# Mutating a nanobody against a DUF427 domain-containing protein

The target, a DUF427 domain-containing protein from Aurantimonadaceae: MSATDRIRIEREPRAVQVLFHDAVIASTKDALKLIEAGHEPVYYIPRDHAEMAFLQESDKRTTCPYKGEARYWSISAEGYGAENAVWSYDQPKEAARAIAGHLAFYPDKVRIAVAEDR

The starting nanobody: AVQLQASGGGFVQPGGSLRLSCAASGFTLRIYGMGWFRQAPGKEREFVSYISPGGISTYYEDSVKGRFTISRDNSKNTVYLQMNSLRAEDTATYYCAATFRIGGRIRQEDVDYWGQGTQVTVSS

The target site comprises strand residues Gln17 and Val24 to Thr28, loop residues Ala15, Lys29 and Asp48 to Glu51, and helical Phe54. All structures and outcomes here come from prediction, not from experiment.

Numbering is sequential along each chain rather than following an antibody scheme. Residues belong to the nanobody, whose binding loops are CDR1 to CDR3, unless marked as the target's. Each mutant is compared with the parent sequence, the best design so far.

## Asparagine in place of Ile102, tryptophan in place of Val111

How does this CDR3 mutant fare?

Computed binding goes down sharply. Ile102 lies against target Val24, Ala26, Ser27 and His49 to Glu51, while Val111 has no stable contact. The mutant cannot be placed reliably, perhaps because polar asparagine suits that patch poorly, though tryptophan may contribute.

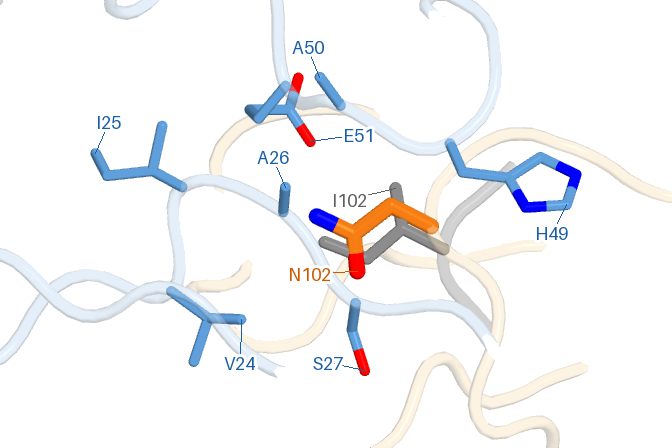
Asparagine (orange) in place of Ile102 (gray), beside target Val24 to Ser27 and His49 to Glu51 (blue). The close-ups each come from a single predicted structure, whose polar contacts are dashed; the text goes by what most predictions agree on, which may be fewer bonds.

## Aspartate in place of Ser52, leucine in place of Ile56, prolines in place of Ile102 and Asp112

What follows from changing CDR2 and CDR3 together?

The modelled interface deteriorates greatly, leaving no dependable arrangement. Aspartate may repel target Glu51, which Ser52 hydrogen-bonds. Proline lacks an amide hydrogen and could disrupt Ile102's backbone pairing with target Ser27.

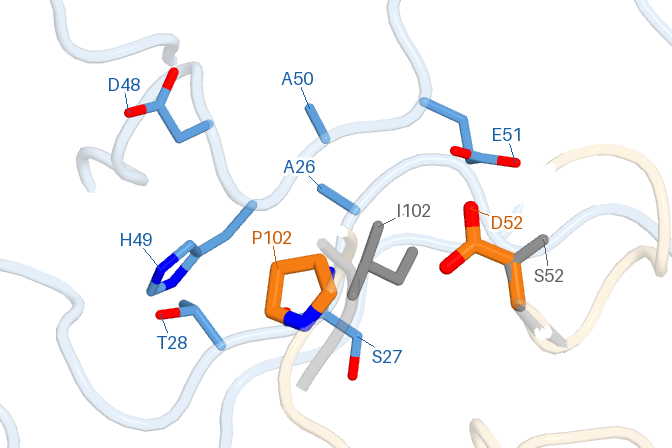
Pro102 and Asp52 overlaid on the parent complex, near target Ser27 and Glu51.

## Lysine in place of Ser57, alanine in place of Ile102, glutamate in place of Asp112

What do two longer side chains and a shorter one do?

The mutant is predicted to bind far worse, with uncertain placement. In the parent sequence, Ser57 hydrogen-bonds target Glu51 and Asp112 forms a salt bridge with target Lys29. Glutamate preserves that charge, but alanine probably sacrifices much of isoleucine's packing.

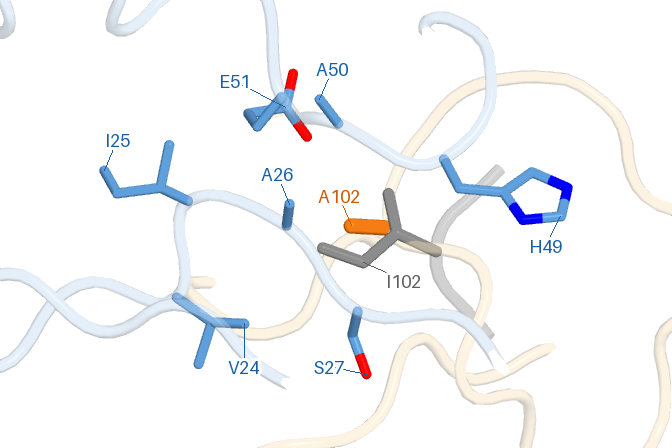
Alanine in place of Ile102, near target Ala26 and Ala50.

## Valine in place of Pro53, tryptophan in place of Asp112

How does this hydrophobic pair compare?

It is far inferior by the score and has no convincing fit. Pro53 rests against target Val24 and may shape CDR2, while uncharged tryptophan cannot form the salt bridge to target Lys29.

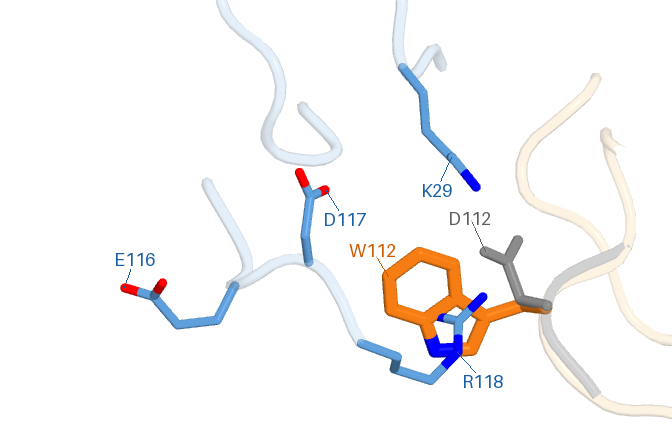
Trp112 overlaid on the parent complex, near target Lys29 and Arg118.

## Valine in place of Pro53, histidine in place of Arg101

What if the same valine accompanies another CDR3 mutation?

The predicted effect is strongly negative. Arg101 lies against target His49, and the shorter histidine may fit differently. With the mutant's position unresolved, neither mutation can be singled out.

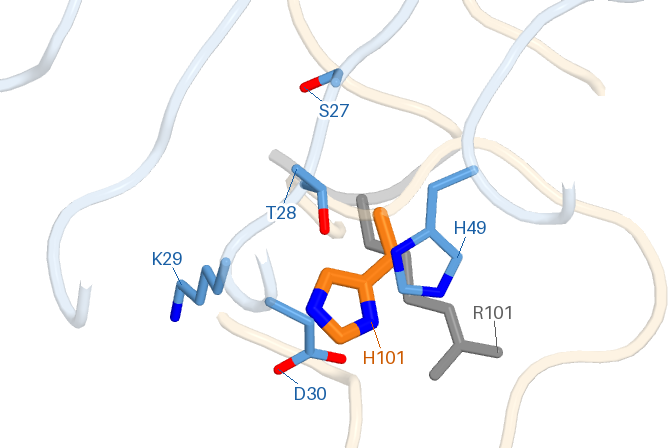
Histidine in place of Arg101, near target Lys29 and His49.

## Glycine in place of Phe100, glutamine in place of Asp112

What happens when CDR3 gives up a ring and a charge?

Computed binding falls steeply, and no reliable complex emerges. Phe100 packs against target Ala15 and Gln17, and its backbone bonds to target Ser27. Glycine may loosen the loop, while glutamine lacks the charge that pairs with target Lys29.

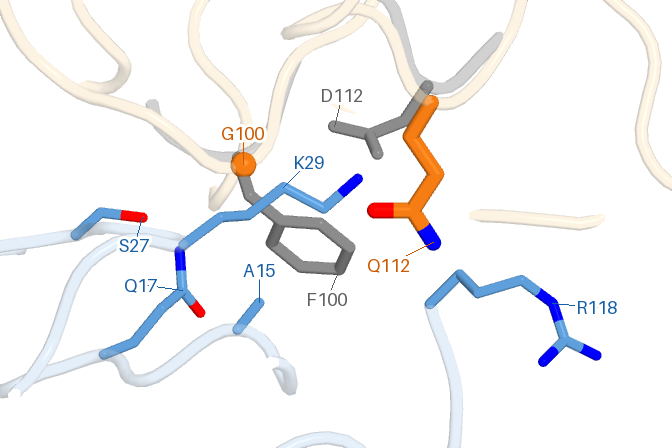
Mutant Gly100 and Gln112, with target Ala15, Gln17, Ser27 and Lys29.

## Valine in place of Met34, threonine in place of Ile102

How do these smaller, branched residues perform?

The mutant is predicted to bind much worse, and its placement is unclear. Threonine puts a hydroxyl where isoleucine offers nonpolar packing. Met34 in CDR1 has no lasting target contact, but replacing it might disturb the fold.

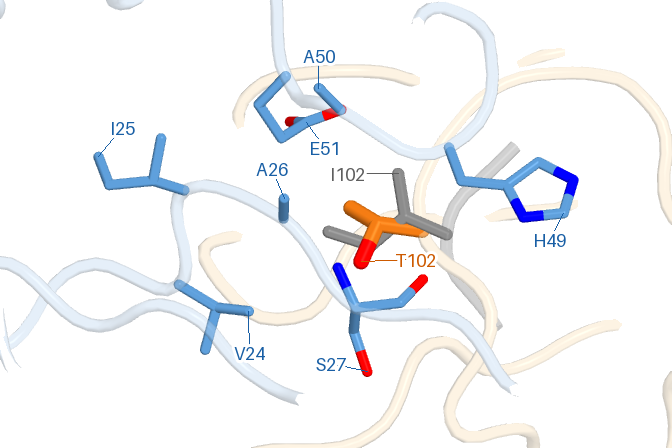
Threonine in place of Ile102, near target Val24, Ala26 and Ala50.

## Serine in place of Arg30, alanine in place of Gly54

What comes of these CDR1 and CDR2 mutations?

The modelled interface improves, and both enter the parent sequence. Position 30 trades a faint contact with target Asp22 for one with target Val24, while Ala54 grazes target Phe54. A methyl beside that ring may help, though such light contacts explain little.

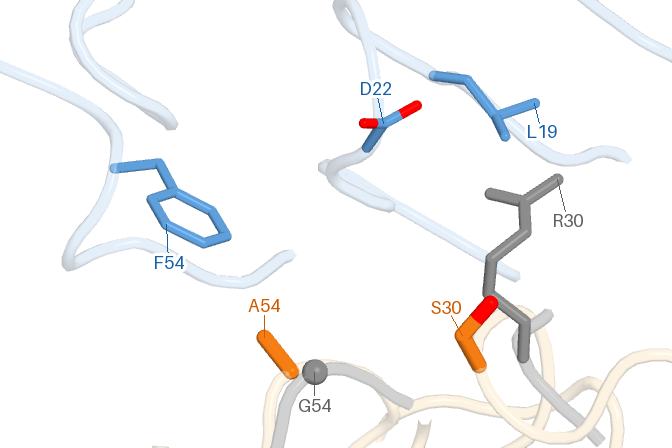
Mutant Ser30 and Ala54, with target Leu19, Asp22 and Phe54.

## Histidine in place of Arg101, tyrosine in place of Asp110

What if rings replace two CDR3 charges?

The result is far inferior by the score. Histidine keeps arginine's packing and hydrogen bond with target His49. Tyrosine hydrogen-bonds target Asp30, whereas Asp110 only brushes target Lys29. These contacts do not explain the loss.

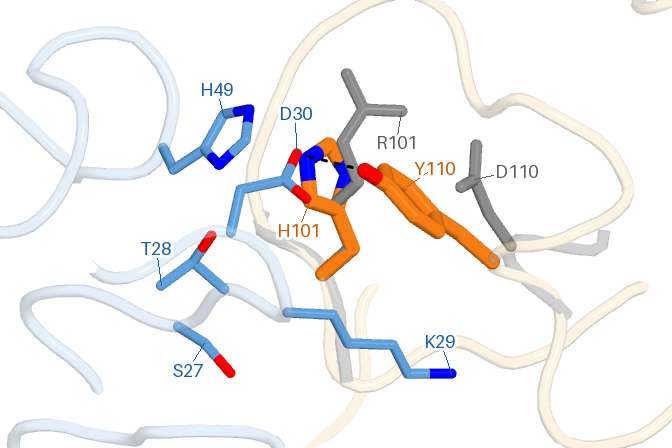
Mutant His101 and Tyr110, with target Lys29, Asp30 and His49.

## Valine in place of Ile56, methionine in place of Ser57, isoleucine in place of Gly103

Which way does this nonpolar trio move the prediction?

Computed binding goes far down, without a trustworthy arrangement. Methionine lacks the hydroxyl that Ser57 offers target Glu51, and isoleucine may crowd the loop where Gly103 skims target Asp48.

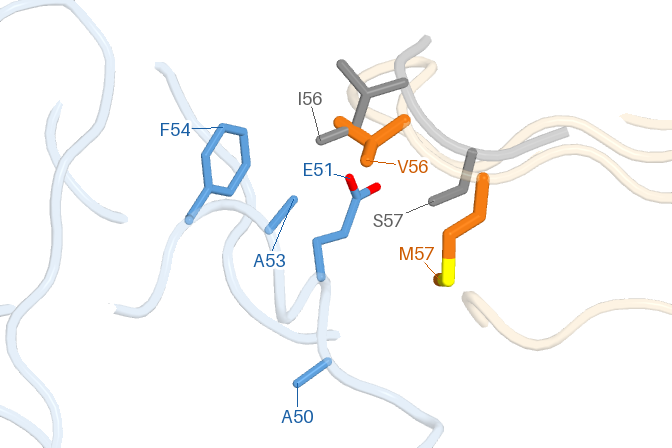
Mutant Val56 and Met57, near target Glu51 and Phe54.

## Glycine in place of Ser30, methionine in place of Ser52, leucine in place of Phe100, tyrosine in place of Arg101

How does a mutant spanning all three loops fare?

The predicted effect is negative. Leu100 keeps target Ala15 but loses target Gln17, while Tyr101 holds target His49 and adds target Lys29. Met52 lies against target Ala50 and Glu51 without serine's hydrogen bond. The losses may outweigh the gains, which include a Ser57 backbone bond to target Glu51.

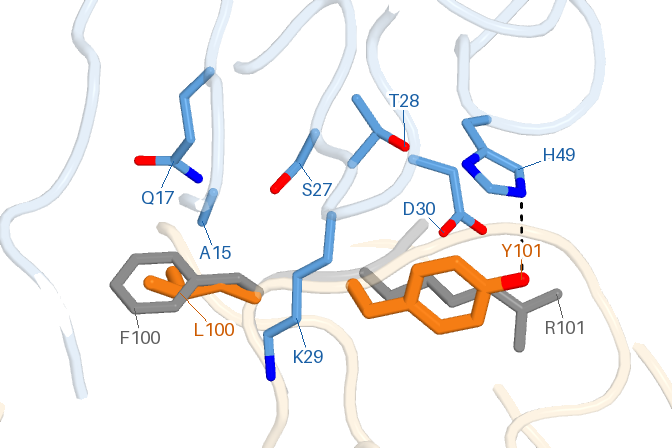
Mutant Leu100 and Tyr101, with target Ala15, Gln17, Lys29 and His49.

## Glycine in place of Ile56, threonine in place of Ile102, valine in place of Asp112

What results from this CDR2 and CDR3 combination?

The modelled interface deteriorates severely, and the nanobody's position becomes uncertain. Glycine removes the side chain that meets target Glu51 and Phe54, threonine makes position 102 more polar, and valine cannot complement target Lys29. Any of these could contribute.

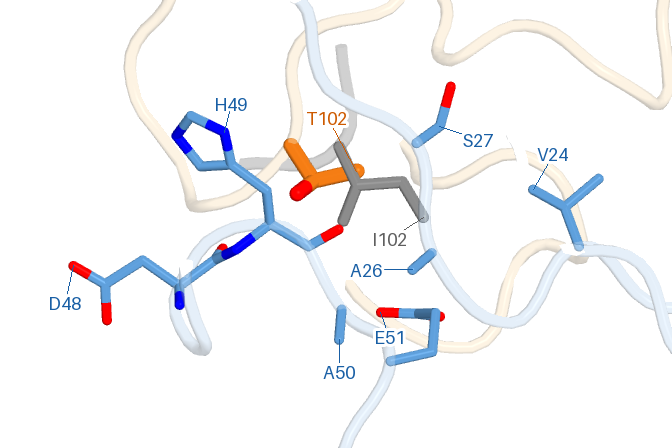
Thr102 overlaid on the parent complex, near target Ala26 and His49.

## Arginine in place of Ser30, threonine in place of Ser52, asparagine in place of Ser57, valine in place of Ile102

What do one reversion and three conservative mutations produce?

This mutant is predicted to bind far worse and lacks a clear fit. The serines' bonds to target Glu51 may need precise geometry, and valine, one carbon smaller, may underfill Ile102's space.

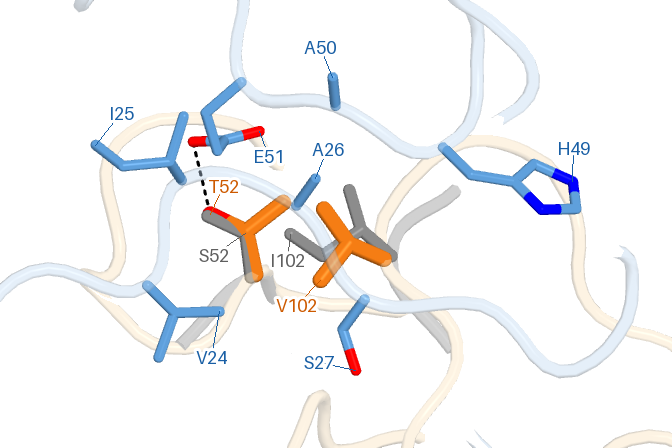
Mutant Val102 and Thr52, near target Ala26, Ala50 and Glu51.

## Isoleucine in place of Leu29, tyrosine in place of Phe100, proline in place of Gly104

How does this CDR1 and CDR3 set compare?

It is superior by the score, and all three mutations carry forward. Tyr100 retains phenylalanine's contacts, position 29 still has no stable partner, and Pro104 newly brushes target Asp48. Proline may stiffen CDR3 usefully, but its effect is not isolated.

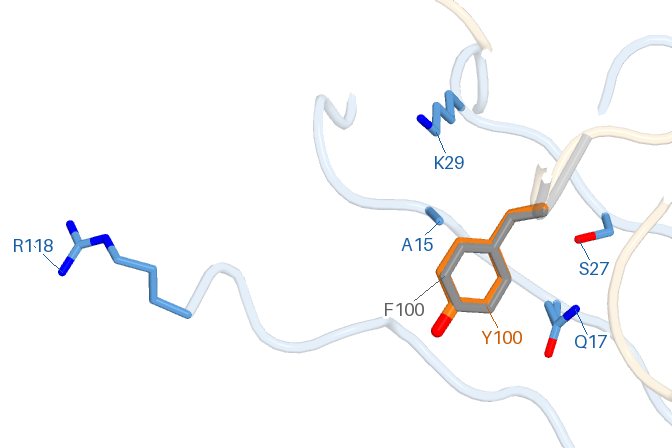
Tyrosine in place of Phe100, near target Ala15, Gln17 and Ser27.

## Serine in place of Gly33, valine in place of Ile56, glycine in place of Arg101, arginine in place of Pro104

What happens when an arginine shifts along CDR3 amid other changes?

Computed binding drops greatly. Gly101 loses the packing and hydrogen bond with target His49, Val56 meets target Glu51 instead of Phe54, and neither Ser33 nor Arg104 engages the target steadily. Lost contacts and a looser CDR3 are plausible causes.

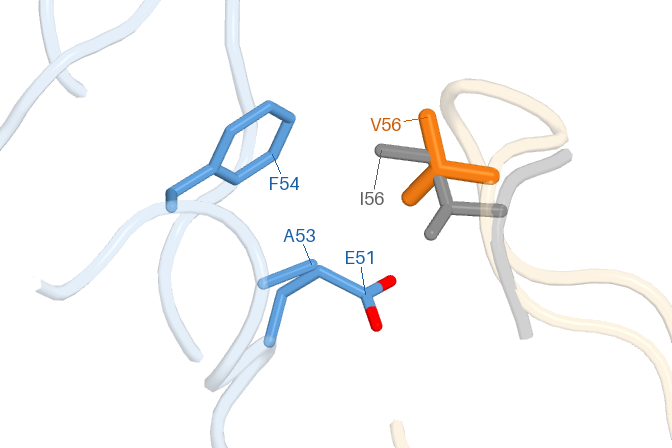
Valine in place of Ile56, near target Glu51, Ala53 and Phe54.

## Valine in place of Ile56, aspartate in place of Thr99

How does that valine do alongside a new CDR3 charge?

The modelled interface deteriorates. Val56 keeps target Phe54 and adds target Glu51, and Asp99 grazes target Lys29 where threonine has no regular partner. The contacts offer no clear reason for the decline.

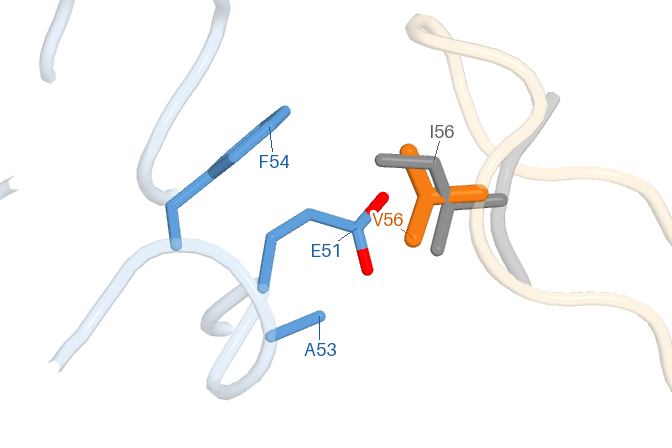
Valine in place of Ile56, beside target Glu51, Ala53 and Phe54.

## Serine in place of Gly33, valine in place of Ile56, aspartate in place of Thr99, leucine in place of Tyr100

What if serine and leucine join the same pair?

Computed binding goes up, and all four are kept. Val56 and Asp99 make the same contacts as in the previous mutant, so the difference points to Ser33, Leu100 or both. Ser33 has no stable target contact. Leu100 gives up target Ala15 but retains target Gln17 and Ser27, while Ile102 regains contact with target Val24, suggesting that CDR3 settles differently.

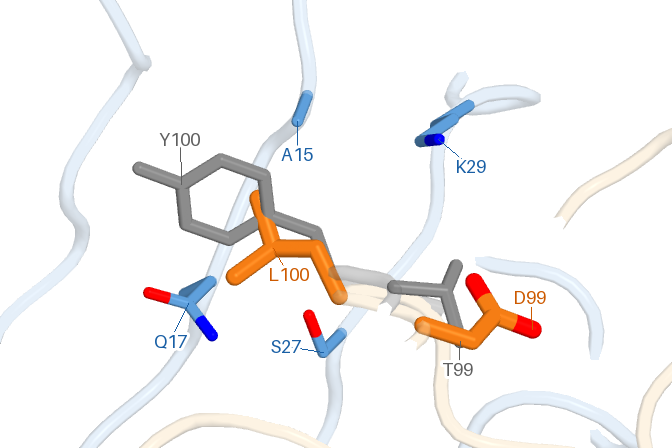
Mutant Leu100 and Asp99, with target Ala15, Gln17, Ser27 and Lys29.

## What this target wants from a binder

The best design overall, predicted to bind far better than the start through a confidently modelled interface: AVQLQASGGGFVQPGGSLRLSCAASGFTISIYSMGWFRQAPGKEREFVSYISPAGVSTYYEDSVKGRFTISRDNSKNTVYLQMNSLRAEDTATYYCAADLRIGPRIRQEDVDYWGQGTQVTVSS

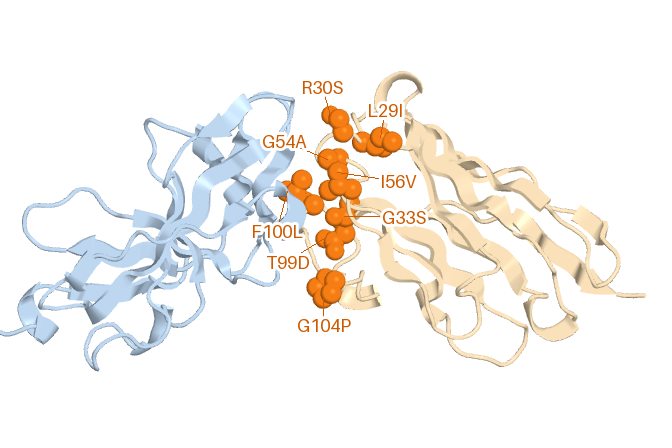
The final complex, with the target pale blue, the nanobody pale orange and mutated side chains as orange spheres.

In CDR3, the predictions favor isoleucine at 102, packed between the target's Val24 to Ser27 strand and His49 to Glu51 loop, with its backbone bonded to target Ser27. They also favor arginine at 101 against target His49 and aspartate at 112 opposite target Lys29. Position 100 suits a sizeable hydrophobic residue near target Gln17, either aromatic or, in some combinations, leucine.

In CDR2, they favor serines at 52 and 57 for target Glu51, proline at 53 for target Val24, and compact nonpolar residues at 54 and 56 for target Phe54. In CDR1, Ile31 adds packing against target Gln17 and Val24 and a backbone bond to the former.

The predictions discourage shrinking position 102 or making it polar, removing the charge at 112, and enlarging the two CDR2 serines, although these lessons are inferred from combined mutations. The predicted gains come from preserving this core while adjusting the residues around it.